Substitutions in an antibody Fv against ACR

The target was ACR, from Euryarchaeota: MSSHDLSKMFDKLTYQRNFFELSRGLMFRKDITGSNEAYIFVLNRERKAAITMLFVFFSIDVIWLDSKFEVIDSKENVKSFSFHTGHKGKAKYFIEMPLGAIKKHKIKIGDKIIFPV

The starting Fv, numbered sequentially along each chain, was: VH: QVQLVQSGAEVKKPGSSVKVSCKASGGTYIYYVDSWVRQAPGQGLEYLGYIDNYNGETNYNEKFKGRVTITADKSTSTAYMELSSLRSEDTAVYYCARSLLREDGKNPGLEVWGQGTMVTVSS VL: DVVMTQSPLSLPVTLGQPASISCRSSQSLSPSEGDAFLNWFQQRPGQSPRRLIYKASNRDSGVPDRFSGSGSGTDFTLKISRVEAEDVGVYYCMQMMYPPMTFGQGTKLEIK

All structures and binding effects here were computed rather than measured, and they could be mistaken.

1. We began with H:Y50->T (H: and L: mark the binder's heavy and light chains, and target residues have no prefix). This CDR-H2 tyrosine rested against F28 and F55. Versus the starting design, our current lead, the mutant was predicted to bind worse. It could not be placed reliably on the target, but threonine was probably too short to reach both rings.

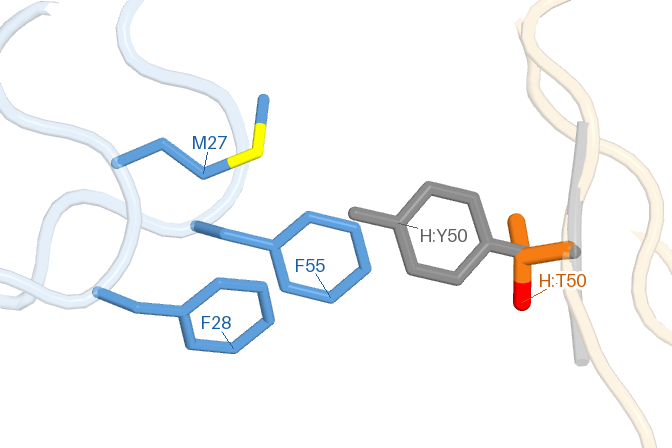
H:Y50->T is overlaid on the earlier pose near M27, F28 and F55, with the old side chain gray, the new one orange and target residues blue. Each close-up shows one of several predicted models, with close polar atoms joined by dashes; the discussion ignores those that don't recur across predictions.

2. L:M96->Q changed a CDR-L3 methionine that lay against F81. The short version was that binding likely got worse. No dependable pose emerged, though a polar amide plausibly suited that aromatic neighbour less well than methionine did.

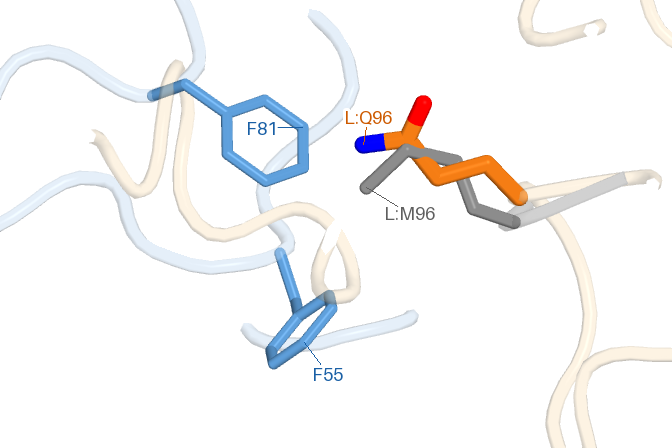
L:M96->Q is overlaid on the earlier pose beside F55 and F81.

3. H:Y31->F removed the hydroxyl from a CDR-H1 tyrosine touching F83. Relative to the current lead, predicted binding deteriorated. The new contacts were uncertain, but the loss suggested that a polar group mattered on this ring.

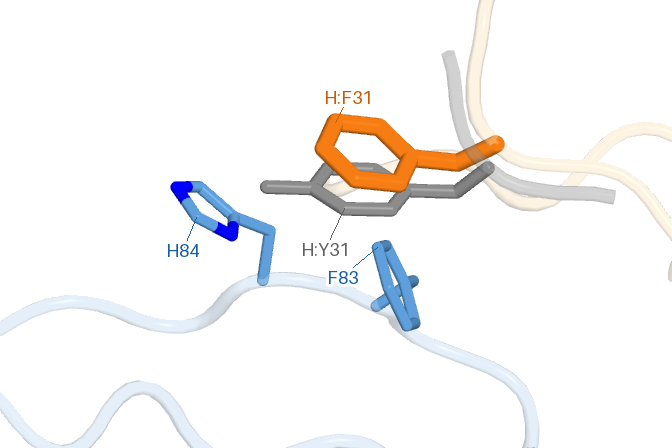
H:Y31->F is shown with the target's F83 and H84.

4. L:F37->I replaced a CDR-L1 ring that met both F57 and F81. In our computational screen, it was predicted to weaken binding. The mutant's placement was unresolved, and a short, branched side chain may have been a poor substitute for a flat aromatic face.

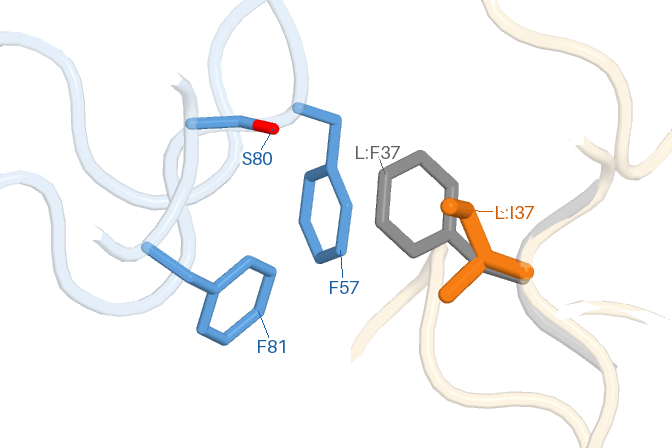
L:F37->I is overlaid on the earlier pose near F57, S80 and F81.

5. L:F37->M exchanged the same ring, with its contacts to F57 and F81, for a flexible chain. After this substitution, the predicted affinity was lower. Again there was no trustworthy pose, but the two mutants together suggested that hydrophobicity alone was not enough here.

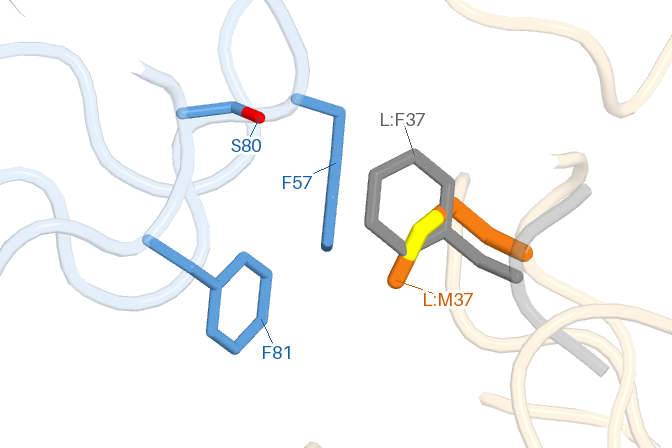
L:F37->M appears beside F57, S80 and F81.

6. H:G105->Q added a side chain to a CDR-H3 glycine that only grazed S80, F81 and S82. Computationally, the mutant bound unfavorably compared with the current lead. Its contacts could not be assigned, though the loop may have needed glycine's small size or backbone freedom.

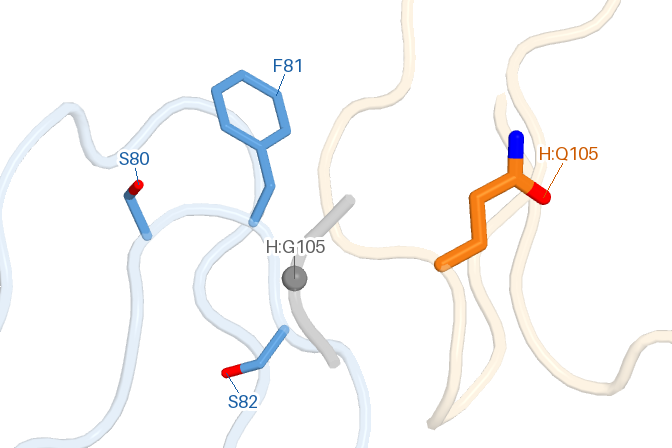
H:G105->Q is overlaid on the earlier pose by S80, F81 and S82.

7. H:E103->L removed a CDR-H3 charge that lightly brushed the target's S82, F83 and H84. Versus the current lead, it was modelled to bind worse. Without a reliable pose, we could only guess that this peripheral position preferred a polar residue.

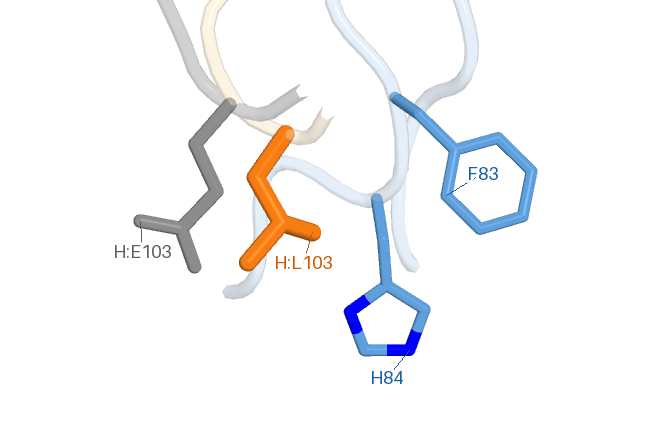
H:E103->L is shown near the target's F83 and H84.

8. H:S99->T added a methyl group to a CDR-H3 serine with no consistent target contact. In short, binding was likely better, and this mutant became the current lead. Threonine made no lasting contact either, so the contacts did not explain the gain. Its branched side chain may have steadied the base of the loop.

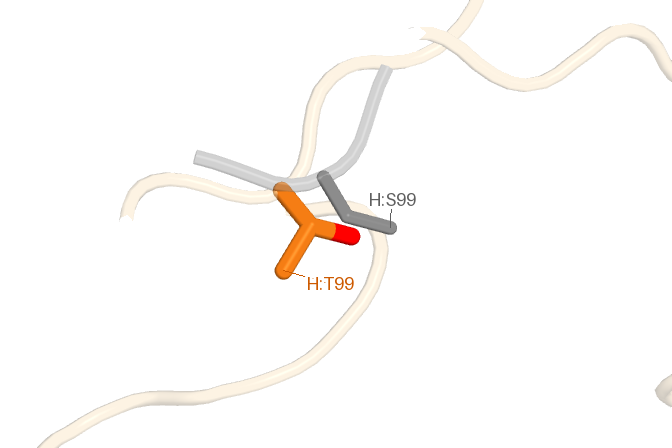
H:S99->T is shown with no target residue close enough to draw.

9. H:Y31->H changed the CDR-H1 tyrosine, which in the current lead hydrogen-bonded to T52 and touched both T52 and F83. Relative to that lead, predicted binding improved, and the substitution was carried forward. Histidine kept the T52 interactions and met L54 instead of F83. Elsewhere, H:N55 gained packing and a hydrogen bond with S23, and H:E57 reached F20. A smaller polar ring may have let the neighbouring CDR-H2 settle against the target's helix.

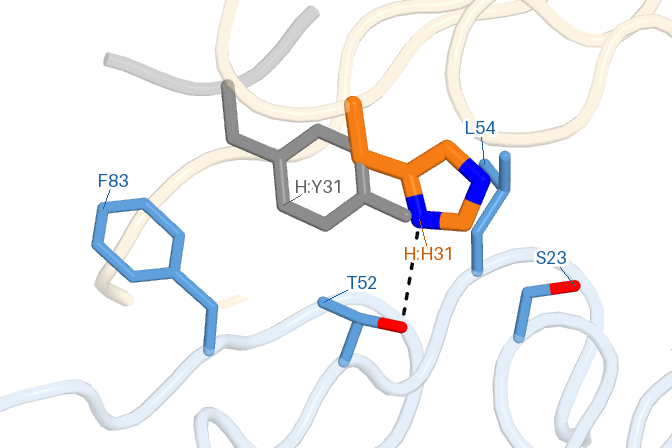
H:Y31->H appears with S23, T52, L54 and F83.

10. H:G105->Q was then made in the updated lead, where glycine still skimmed S80, F81 and S82. Our screen predicted that it would weaken binding. Glutamine only brushed F81 and S82, while contacts appeared between H:Y50 and F28, H:T99 and F55, and L:M96 and F57. Those additions did not explain the loss, which might have reflected strain in the loop.

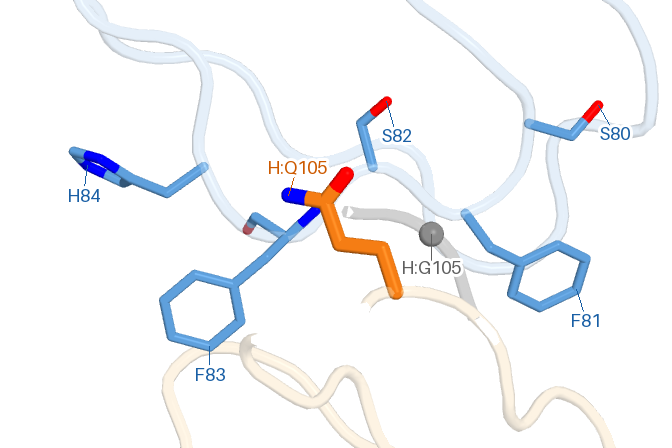
H:G105->Q is shown along the target stretch from S80 to H84.

11. H:E57->I replaced a CDR-H2 glutamate that leaned on F20 and formed a salt bridge with R24. After the substitution, the computed affinity was about the same, so the current lead stayed. Isoleucine touched F19 and F20, while the salt bridge and the hydrogen bond from H:N55 to S23 disappeared. Added hydrophobic contact may have offset the polar losses.

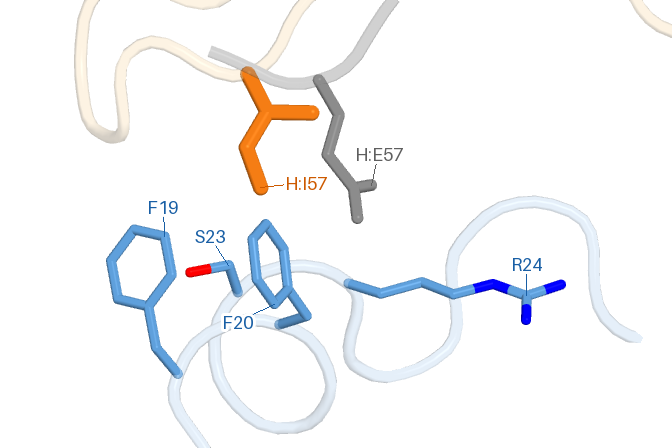
H:E57->I appears with F19, F20, S23 and R24.

12. H:V33->A trimmed a CDR-H1 valine that now sat against F55. Computationally, this mutant bound favorably compared with the current lead, and it took over that role. Alanine still touched F55, while H:Y50 gained F28, H:T99 gained F81 and L:M96 gained F57. Less bulk may have allowed a closer fit, although two of those contacts had also appeared in mutant 10 without an overall benefit.

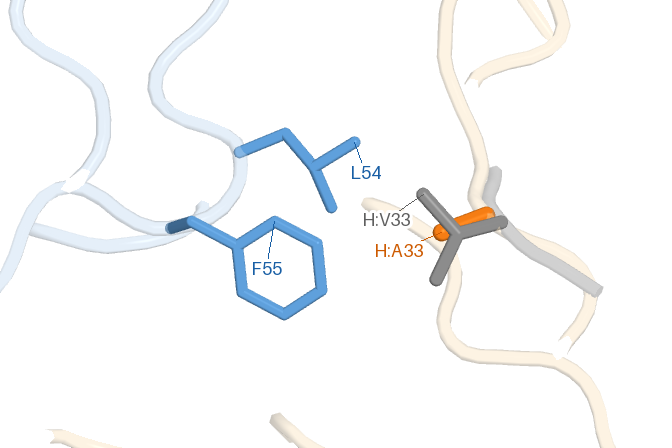
H:V33->A is shown beside L54 and F55.

13. H:G105->S put a small side chain on the CDR-H3 glycine bordering S80, F81 and S82. Versus the current lead, it was predicted to bind worse. Serine grazed the same three residues, and L:F37 lost its contact with S80. As with glutamine, the loop probably missed glycine's compactness or flexibility.

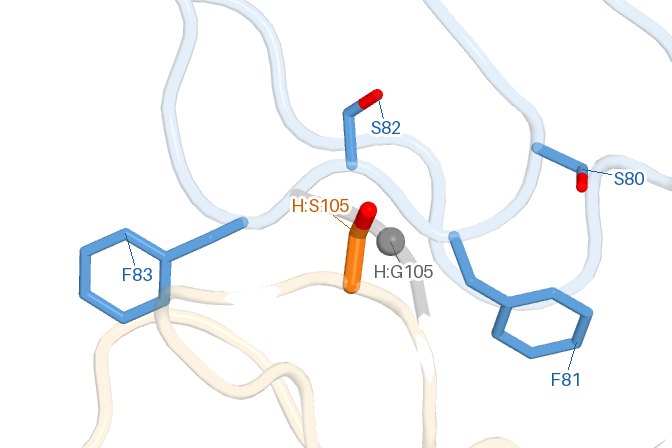
H:G105->S appears near S80, F81, S82 and F83.

14. H:N55->L changed a CDR-H2 asparagine that touched F19 and S23 and hydrogen-bonded to the latter. The prediction, in brief, was worse binding. Leucine contacted F19, S23 and R24, while H:H31 gained F83, and H:A33 and H:D52 gained L54. The missing hydrogen bond may have contributed, but mutant 11 had lost it at no net cost, so it was perhaps only part of the reason.

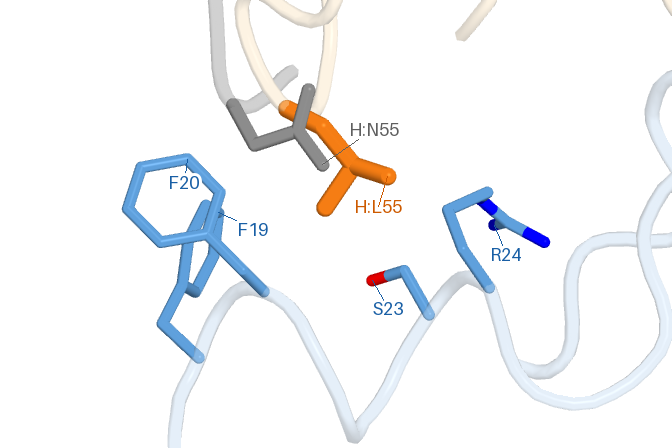
H:N55->L is shown with F19, F20, S23 and R24.

15. L:F37->I was made in the current lead, where the CDR-L1 ring lay against F57, S80 and F81. Relative to that lead, predicted binding deteriorated sharply. The mutant had no convincing pose, and the heavy-chain substitutions had apparently not relieved the need for a broad ring here.

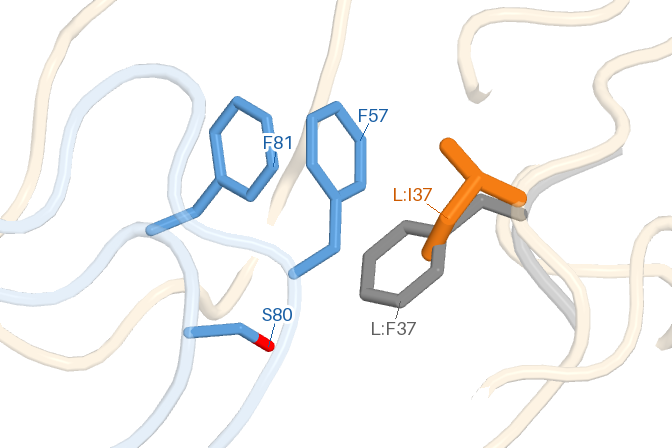
L:F37->I is overlaid on the preceding lead's pose with F57, S80 and F81.

16. H:E57->Y replaced the CDR-H2 glutamate, which by then touched only F20. Our screen predicted roughly unchanged binding, and the current lead was kept. Tyrosine reached F20, S23, R24 and M27. H:A33 and H:D52 gained L54, and H:N55 bonded to the backbone of S23, but H:H31 lost L54, H:A33 lost F55 and H:Y54 lost S23. The larger residue seemed to redistribute contacts without improving the overall fit.

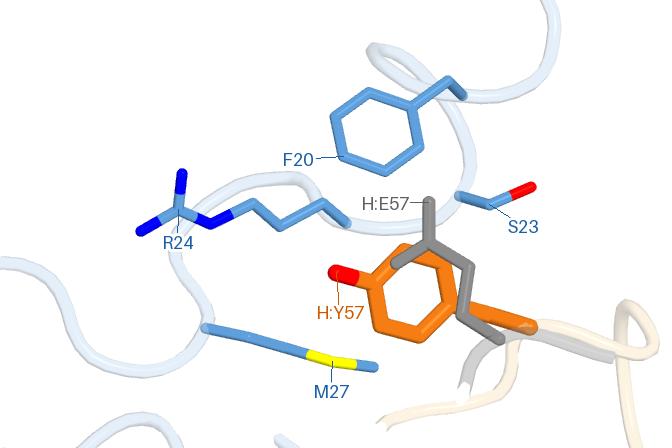
H:E57->Y appears beside F20, S23, R24 and M27.

17. H:H31->Y restored tyrosine in CDR-H1, where histidine hydrogen-bonded to T52 and rested on T52 and L54. After this reversal, the predicted affinity was lower. Tyrosine touched T52, F83 and T85 without the hydrogen bond. H:A33 and H:D52 gained L54, but H:Y54 lost S23 and H:N55 lost F19. This supported the idea that the smaller ring helped CDR-H2 sit against the helix.

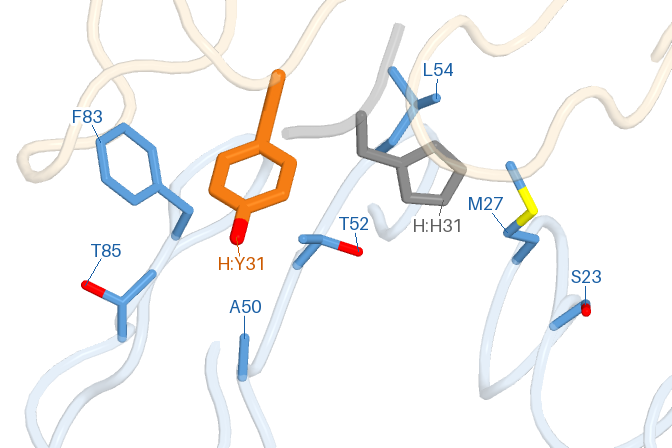
H:H31->Y is shown with target residues including T52, L54, F83 and T85.

The best design overall carried H:S99->T, H:Y31->H and H:V33->A. It had a confidently modelled interface and was predicted to bind far better than the start. Its sequence was: VH: QVQLVQSGAEVKKPGSSVKVSCKASGGTYIHYADSWVRQAPGQGLEYLGYIDNYNGETNYNEKFKGRVTITADKSTSTAYMELSSLRSEDTAVYYCARTLLREDGKNPGLEVWGQGTMVTVSS VL: DVVMTQSPLSLPVTLGQPASISCRSSQSLSPSEGDAFLNWFQQRPGQSPRRLIYKASNRDSGVPDRFSGSGSGTDFTLKISRVEAEDVGVYYCMQMMYPPMTFGQGTKLEIK

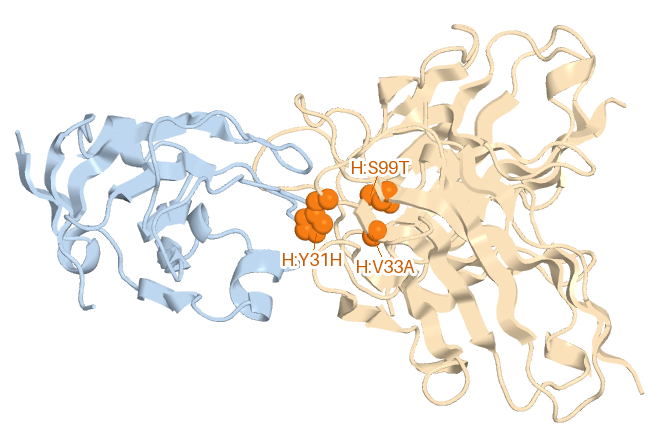
The whole final complex shows the target in pale blue, the binder in pale orange and the side chains that differ from the start as orange spheres.

Taken together, the predictions favored a binder that covered the target's loop phenylalanines with aromatic and other hydrophobic side chains. H:Y50 met F28 and F55, L:F37 met F57 and F81, and L:M96 met F55, F57 and F81. H:L101, H:P108, L:M97, L:P99 and L:M101 extended that surface, although they were never varied.

Around this core, the predictions favored a compact, hydrogen-bonding histidine at H:31 facing T52, a small alanine at H:33 beside F55, threonine at H:99 and a polar asparagine at H:55 facing S23. H:57 was tolerant, accepting glutamate, isoleucine or tyrosine about equally. The predictions argued against giving up the rings at L:37 and H:50, putting a polar amide at L:96, using leucine at H:55 or H:103, or adding even a small side chain to H:G105.